Interviewer: The binder covers a patch of the thioredoxin TXN2 from Flustrina, made of an exposed tryptophan, neighbouring loops and a short helix bearing acidic side chains.

The target sequence is: MALRQTAFKILNGKVWGQSLKCQQVVGRLHHGMQQRFIQTSLTNLDKFEVINIQDEKHFEEHVTQSKTPVVLDFHATWCGPCKLLAPRLEKVLSNHANPVNLVKVDVDKFEDLAIKYRVQGVPAIFAIKDGRVVDKFVGLKEEDIIEGFVEKLTS

The starting 70-residue minibinder is: SEEEREELRIMIIREIERLEAEKEEVKKELFKLMKRNGVSTARDKRLQRKLMQILKKIKFFKELLEEVDA

Folding the sequences together gives this model.
């Protein structure tokens, strides 16, 4: 439902370490006083994107030359587990405090990329930092495993 | 010789064509397994490894063909 995403966006726009670091937190318990600092810092969550690779230039821009960490998802239309994994990846990344883009590559359209990354089966998920592979997993994983994978990538 | 070079070129092209056909047959089997809505982990994994091996072989022969043409 769109309401959940709307509520998430509002809360994240208002959830900021600054409101908790502001001395006004103590004042919100005072009776009859409006000392509450309501304004919260915006987060960087609006930088999360899901990118479906269209050509080699697109891959270069969003993976090789990316200045932020990237989760690279190799998939195929004949891969049932790939279809189950993608929404789990998106959910975890959309809730993550640090911006991490999801870049999706169809191995049938980009066979040379699959060879370059030594993909032996799909789904194959790579953690990319400064254009380098720093971690990977293959196969369907639960959200808890994906959360740990992303947490390592951004730590 | 030029004749030997041409014979090699023809052999490489035929092997690429054979590998492309094999690739398509493996993909058909992967689609068939997906449609059964069951995950046969052993057979599915073997077919995916075979597919990736075929891709590497095709790349190798295409690069070799470029060297023959140079």
């Amino acid at each position: 439902m769109a309401l959940r995403q709307t509520a998430f966006k509002i809360l994240n726009g208002k959830v900021w370490g600054q409101s908790l670091k502001c001395q006004q937190v103590v004042g919100r318990l005072h009776h009859g006083m409006q000392q509450r600092f309501i304004q919260t810092s915006l987060t960087n969550l609006d930088k999360f994107e899901v990118i479906n690779i269209q050509d080699e230039k697109h891959f270069e821009e969003h993976v090789t030359q990316s200045k932020t960490p990237v989760v690279l998802d190799f998939h195929a239309t004949w891969c049932g587990p790939c279809k189950l994994l993608a929404p789990r990846l998106e959910k975890v990344l959309s809730n993550h405090a640090n911006p991490v883009n999801l870049v999706k590559v169809d191995v049938d359209k980009f066979e040379d990329l699959a060879i370059k990354y030594r993909v032996q089966g799909v789904p194959a998920i790579f953690a990319i930092k400064d254009g380098r592979v720093v971690d990977k997993f293959v196969g369907l994983k639960e959200e808890d495993i994906i959360e740990g994978f992303v947490e390592k990538l951004t730590s | 010789s030029e004749e030997e070079r041409e014979e090699l070129r023809i052999m490489i092209i035929r092997e690429i064509e054979r590998l492309e056909a094999e690739k398509e047959e493996v993909k058909k089997e992967l689609f068939k397994l997906m449609k059964r809505n069951g995950v046969s982990t052993a057979r599915d994994k073997r077919l995916q490894r075979k597919l990736m091996q075929i891709l590497k072989k095709i790349k190798f022969f295409k690069e070799l063909l470029e060297e023959v043409d140079a």

How do they meet?

Designer: The binder's two helices gather around the target's Trp78, with salt bridges to its Asp108, Glu111 and Asp112. All structures and binding effects here are computed, and none has been checked by experiment. Each step is compared with the incumbent, the best design so far.

Interviewer: The first mutation is Met34 to Pro, in the binder's first helix. The methionine rests against the target's Trp78 and Gly80.

Designer: By the model, this variant is much less likely to bind. The binder shifts, and Pro34 holds no steady contact. Proline lacks methionine's reach and probably distorts the helix too.

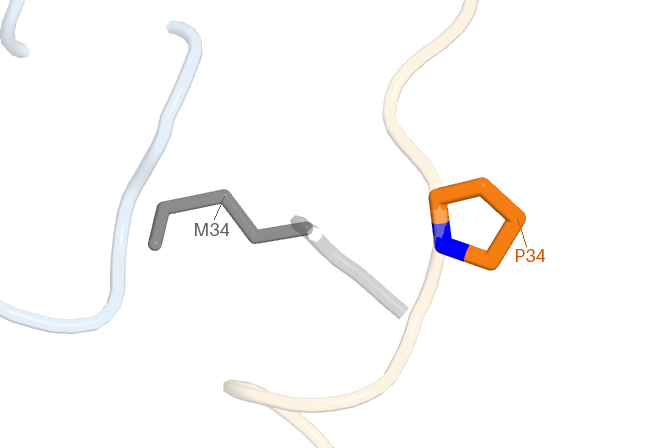
Met34 to Pro, with no target residue near enough to draw; close-ups show old side chains in gray, new ones in orange and target residues in blue. These views use one predicted model apiece and draw its polar contacts as dashes; only those that persist from model to model count as bonds in the text.

Interviewer: What about Gln48 to Met, in the second helix? The glutamine touches the target's Trp78 and Gly121 and hydrogen-bonds to the backbone of Val122.

Designer: Binding becomes far less likely in the model, which cannot place the binder reliably. Methionine is similar in length but has no amide, so the lost hydrogen bond is the probable cause.

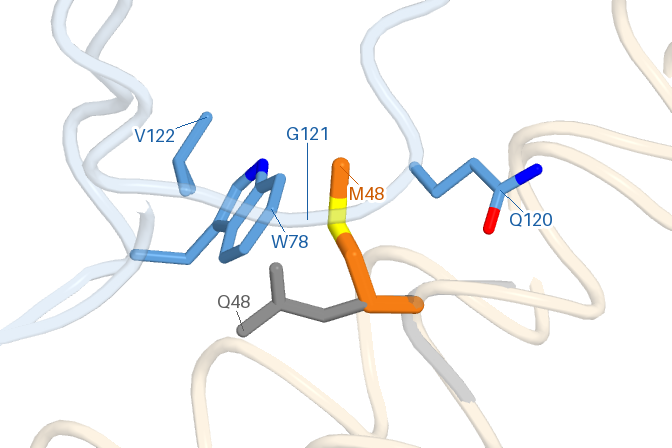
Gln48 to Met, overlaid on the earlier pose beside the target's Trp78, Gly121 and Val122.

Interviewer: Next come Lys27 to Arg and Met52 to Gly. The lysine forms a salt bridge with the target's Asp108, and the methionine lies against Val119 and Gln120.

Designer: The pair is predicted to be much less likely to bind, and no dependable pose emerges. Arginine keeps the charge, whereas glycine removes a side chain and loosens the helix. I suspect the glycine, though the effects cannot be separated.

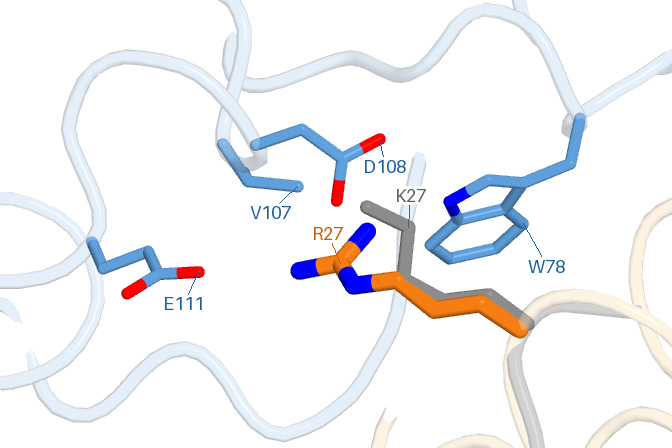
Lys27 to Arg, overlaid on the earlier pose near the target's Trp78, Asp108 and Glu111.

Interviewer: And Leu30 to Trp with Leu55 to Trp? Leu30 meets the target's Trp78, while Leu55 meets Glu111 and Ile115.

Designer: The modelled chance of binding falls sharply, leaving the placement uncertain. Either bulky ring could crowd a space that leucine already fills.

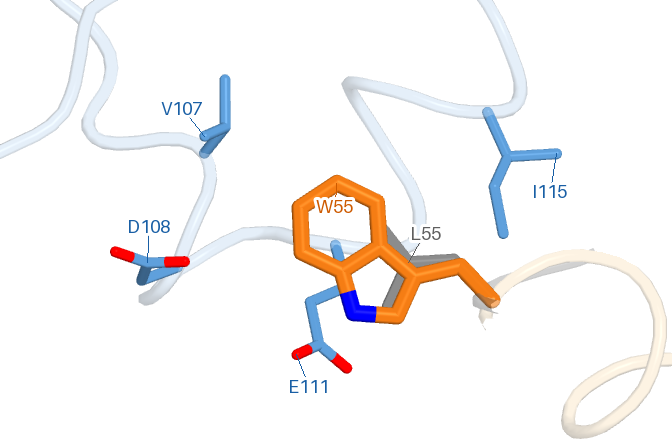
Leu55 to Trp, overlaid on the earlier pose near the target's Val107, Glu111 and Ile115.

Interviewer: Suppose the binder's contact with Trp78 and Gly80 changes through Met34 to Lys.

Designer: That design is far less likely to bind, according to the model, and it finds no convincing pose. Lysine is long and flexible like methionine, but its charge probably suits this largely nonpolar spot poorly.

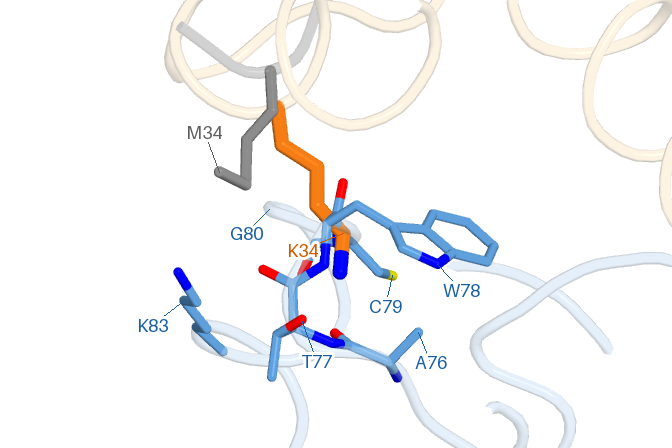
Met34 to Lys, overlaid on the earlier pose by the target's Trp78, Cys79, Gly80 and Lys83.

Interviewer: How about Leu30 to Val with Met34 to Leu? Both original side chains lean on the target's Trp78.

Designer: The model makes binding much less likely and gives no trustworthy arrangement. Both replacements are hydrophobic but shorter, and valine is less comfortable in a helix. Together they may leave the tryptophan poorly covered.

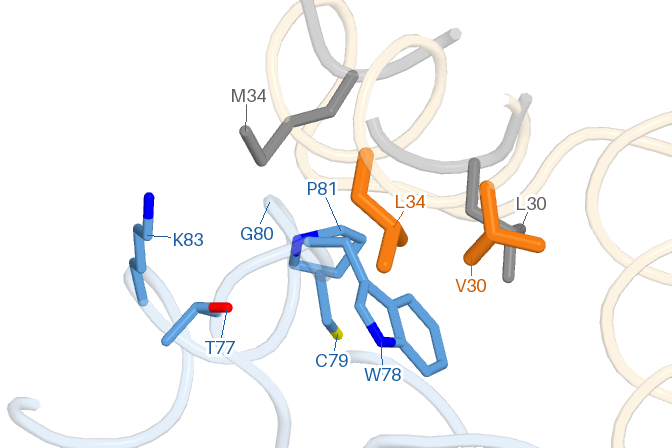
Leu30 to Val and Met34 to Leu, overlaid on the earlier pose around the target's Trp78 and Gly80.

Interviewer: Now take Phe31 to Ser and Met34 to Trp. Phe31 covers the target's Thr77 and Trp78, next to the methionine's patch.

Designer: This variant comes out far less likely to bind in the prediction. Ser31 hydrogen-bonds to the backbone of Trp78, and Trp34 touches Trp78, Cys79 and Pro81. However, the binder moves and its Leu55 leaves the target's Ile115. The new contacts apparently fail to replace the original packing.

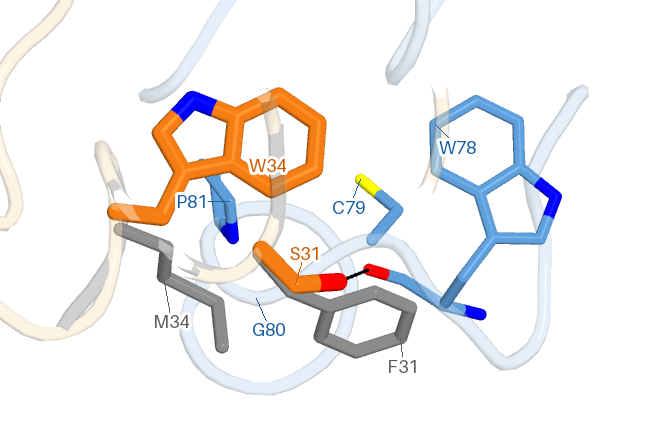
Phe31 to Ser and Met34 to Trp, with the old binder overlaid on the new pose, beside the target's Trp78, Cys79 and Pro81.

Interviewer: What of Arg49 to Asp with Lys56 to Glu? The arginine only grazes the target's Gln120, and the lysine lies on Ile115.

Designer: Predicted binding is much less likely, with no reliable pose. The mutations add negative charge near an already acidic surface, so repulsion is plausible. The starting design remains the incumbent.

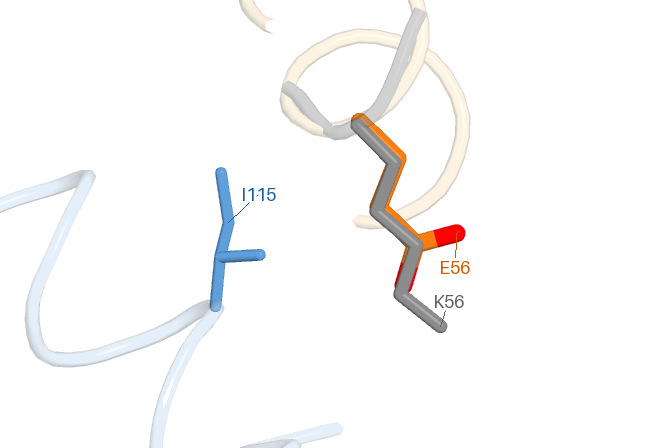
Lys56 to Glu beside the target's Ile115.

Interviewer: The next step pairs Leu51 to Phe with Lys56 to Val. Their present partners on the target are Trp78 and Ile115, respectively.

Designer: This design is more likely to bind, by the model, and becomes the incumbent with both mutations. Phe51 and Val56 keep those partners. The pose shifts, bringing Met34 against the target's Cys79. The binder's Leu8 and Phe60 also reach Leu3 and Ile10, near the target's N terminus. An aromatic ring may suit the tryptophan, and valine offers the isoleucine a nonpolar neighbour, but neither can be credited alone.

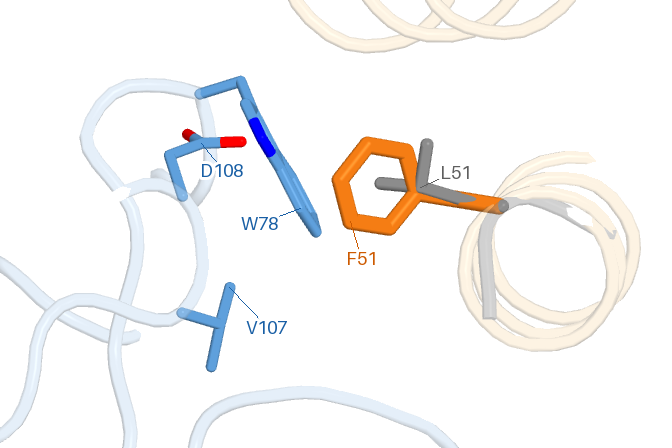
Leu51 to Phe, with the old binder overlaid on the new pose, near the target's Trp78, Val107 and Asp108.

Interviewer: From that incumbent, what does Lys59 to Ile do? The lysine pairs with the target's Asp112 and also touches Ile115.

Designer: It leaves the binder less likely to bind in the model. Ile59 still meets Ile115 but cannot form the salt bridge, which suggests that the charge matters here.

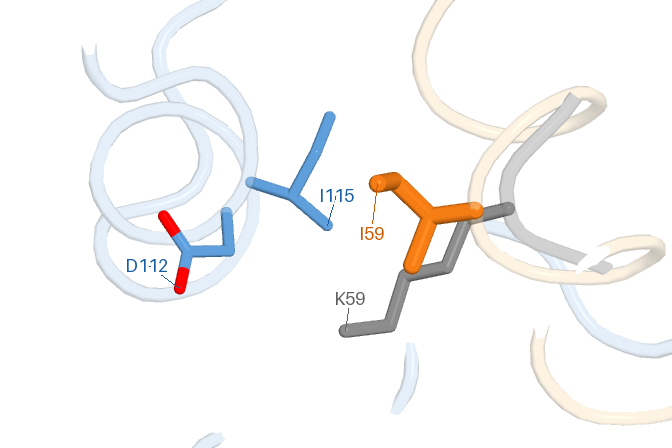
Lys59 to Ile beside the target's Asp112 and Ile115.

Interviewer: Consider Gln53 to Phe and Lys57 to Glu. Gln53 has no regular partner, and Lys57 rests on the target's Trp16.

Designer: The predicted likelihood of binding stays about the same, so the incumbent stands. Phe53 finds no partner either, while Glu57 forms a salt bridge with the target's Arg4. The pose moves and contacts along the N-terminal stretch are reshuffled, perhaps with gains offsetting losses.

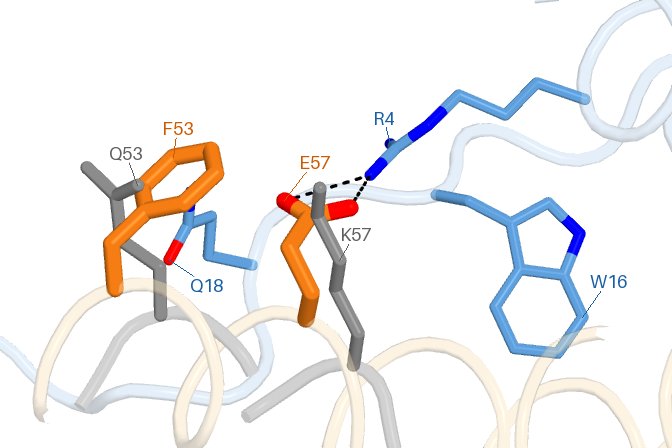
Gln53 to Phe and Lys57 to Glu near the target's Arg4, Trp16 and Gln18.

Interviewer: And Glu15 to Val with Lys59 to Asp? Glu15 brushes the target's Leu11, while Lys59 holds Asp112 and Ile115.

Designer: Here the model judges binding less likely. Val15 makes no lasting contact, and the binder's Phe61 loses Leu11. Asp59 stays on Ile115, but the bridge is gone and like charges are now neighbours. That fits the isoleucine result, although Val15 may contribute.

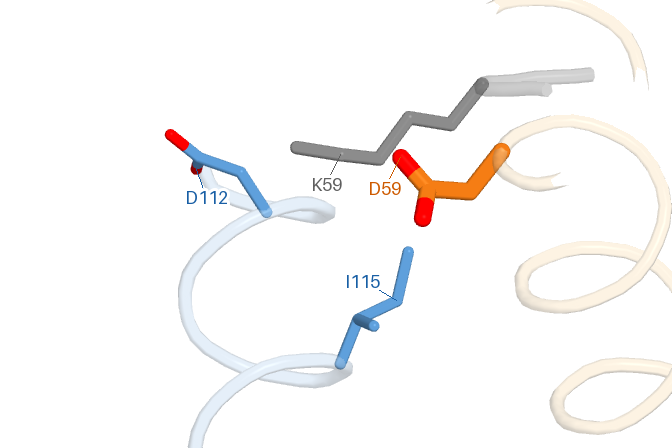
Lys59 to Asp beside the target's Asp112 and Ile115.

Interviewer: What happens with Arg49 to Ile and Lys57 to Arg? The old residues skim the target's Gln120 and lean on Trp16, respectively.

Designer: The variant is about as likely to bind as the incumbent, by the model, and is set aside. Ile49 still just reaches Gln120, and Arg57 has no steady partner. The pose shifts, shedding contacts with the target's Leu3, Ile10 and Cys79, so these seem to count for little.

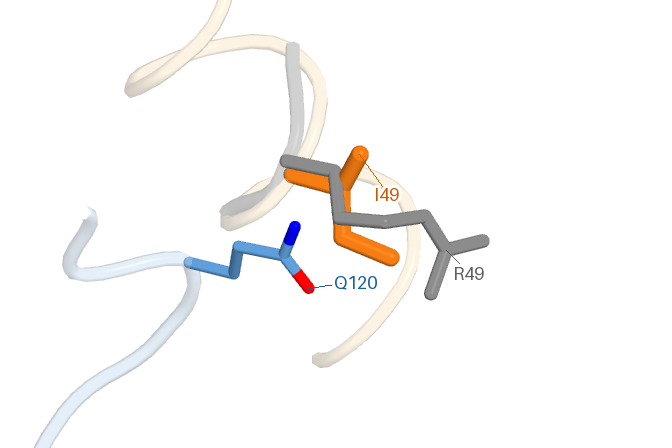
Arg49 to Ile beside the target's Gln120.

Interviewer: Then there are Glu7 to Leu and Leu64 to Ile. Glu7 has a salt bridge with the target's Arg4, and Leu64 touches Ile10.

Designer: The modelled prospect of binding hardly moves, and neither mutation is kept. The binder repositions and both contacts disappear, further suggesting that the target's N-terminal stretch is a weak anchor.

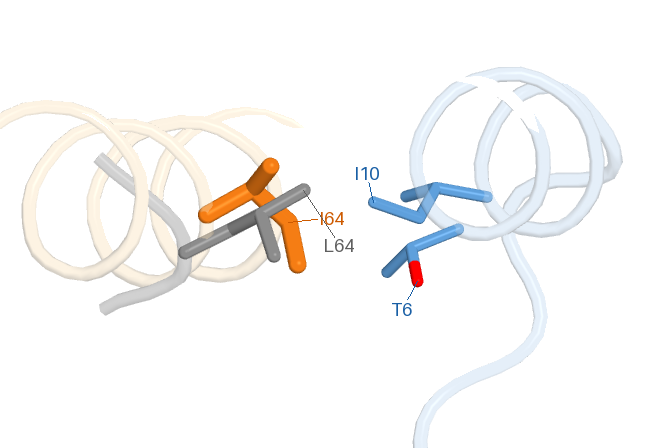
Leu64 to Ile near the target's Thr6 and Ile10.

Interviewer: What about Met34 to Leu alone? In the incumbent, the methionine spans the target's Trp78, Cys79 and Gly80.

Designer: Binding is predicted to be roughly as likely as before, so methionine stays. Leu34 touches only Trp78, and some N-terminal contacts lapse. A moderately sized hydrophobic residue seems sufficient. This casts suspicion on Val30 in the earlier pair, though that pair was made on the starting design.

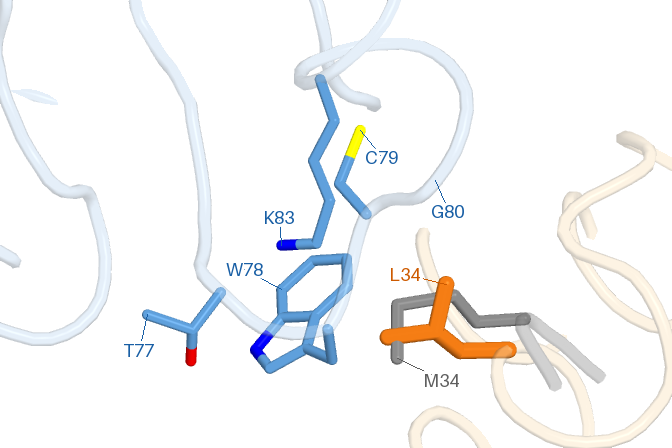
Met34 to Leu near the target's Trp78, Cys79 and Gly80.

Interviewer: Next, Lys32 to Arg with Phe51 to Leu. Lys32 makes no steady contact, and Phe51 sits against the target's Trp78.

Designer: The model finds binding neither more nor less likely, leaving the incumbent in place. Arg32 remains unpartnered and Leu51 still meets Trp78, though the shifted pose loses Leu3, Ile10 and Cys79 on the target. The ring at 51 thus looks dispensable, hinting that Val56 matters in the earlier gain without proving it.

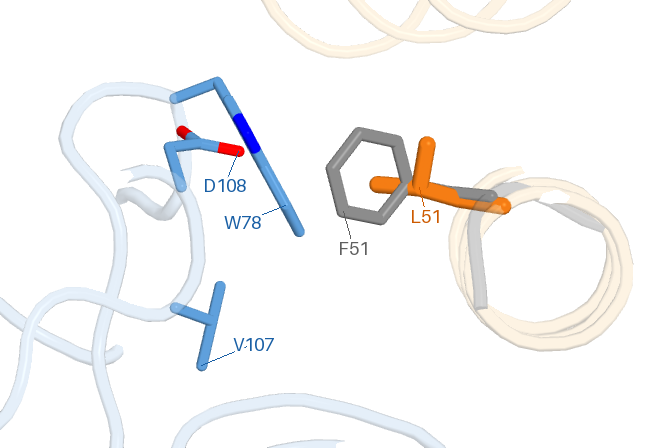
Phe51 to Leu near the target's Trp78, Val107 and Asp108.

Interviewer: How does Met52 to Phe fare? The methionine contacts the target's Val119 and Gln120.

Designer: With this mutation the design is more likely to bind, by the model, and it becomes the incumbent. Phe52 keeps both partners and adds Trp78, Val107, Ala114, Gly121 and Val122. The ring probably fills a hydrophobic hollow that methionine only borders. The pose adjusts, and the gain comes despite lost contacts with the target's Leu3, Ile10 and Leu11.

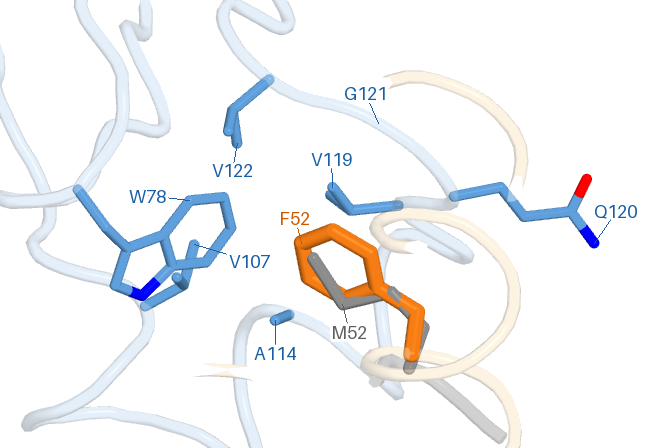
Met52 to Phe among the target's Trp78, Val107, Ala114, Val119, Gln120, Gly121 and Val122.

Interviewer: And Glu29 to Gln with Asp44 to Asn? Neither binder residue has a steady hold on the target.

Designer: The computed likelihood of binding is essentially unchanged, and the incumbent stays. The amides make no steady contacts either, so these charges probably lie too far from the interface to matter.

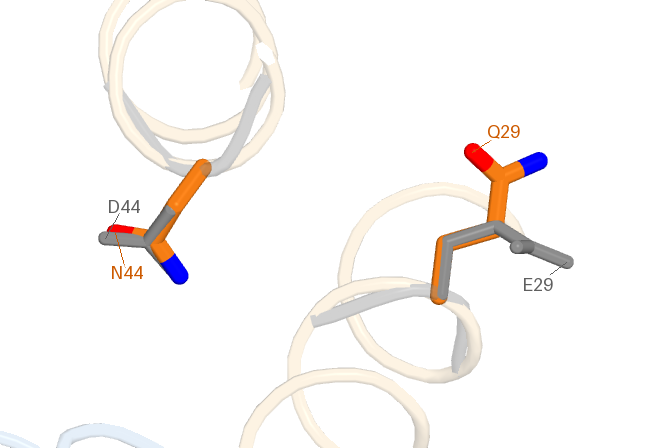
Glu29 to Gln and Asp44 to Asn, with the old binder overlaid on the new pose and no target residue close enough to show.

Interviewer: Which design is best overall?

Designer: The one carrying Leu51 to Phe, Met52 to Phe and Lys56 to Val. By the model, it is far more likely to bind than the start, and its interface is predicted with confidence.

Its sequence is: SEEEREELRIMIIREIERLEAEKEEVKKELFKLMKRNGVSTARDKRLQRKFFQILVKIKFFKELLEEVDA

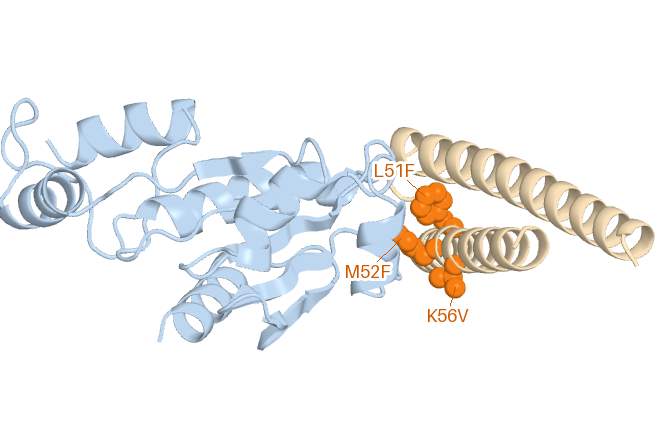
The final complex, with the target pale blue, the binder pale orange and side chains that differ from the start as orange spheres.

Interviewer: So what does this target want from a binder?

Designer: The predictions favor hydrophobic cover for the target's Trp78, supplied by the binder's Leu30, Phe31, Met34 and Phe51, with leucine apparently acceptable at 34 or 51. They favor phenylalanine at 52 to fill the adjoining hollow, and Leu55 and Val56 against the target's Ile115. Among polar contacts, the best supported are Gln48's hydrogen bond to the backbone of Val122 and Lys59's salt bridge with Asp112. The binder's Lys23 and Lys27 also pair with Glu111 and Asp108, though their worth is not isolated.

The predictions disfavor proline or lysine at 34, and losing the amide at 48 or the positive charge at 59. On the evidence of paired mutations, they also caution against tryptophan at 30, 34 or 55, small residues at 30, 31 or 52, and acidic residues facing the target's acidic helix. Contacts with the target's N-terminal stretch appear to offer little.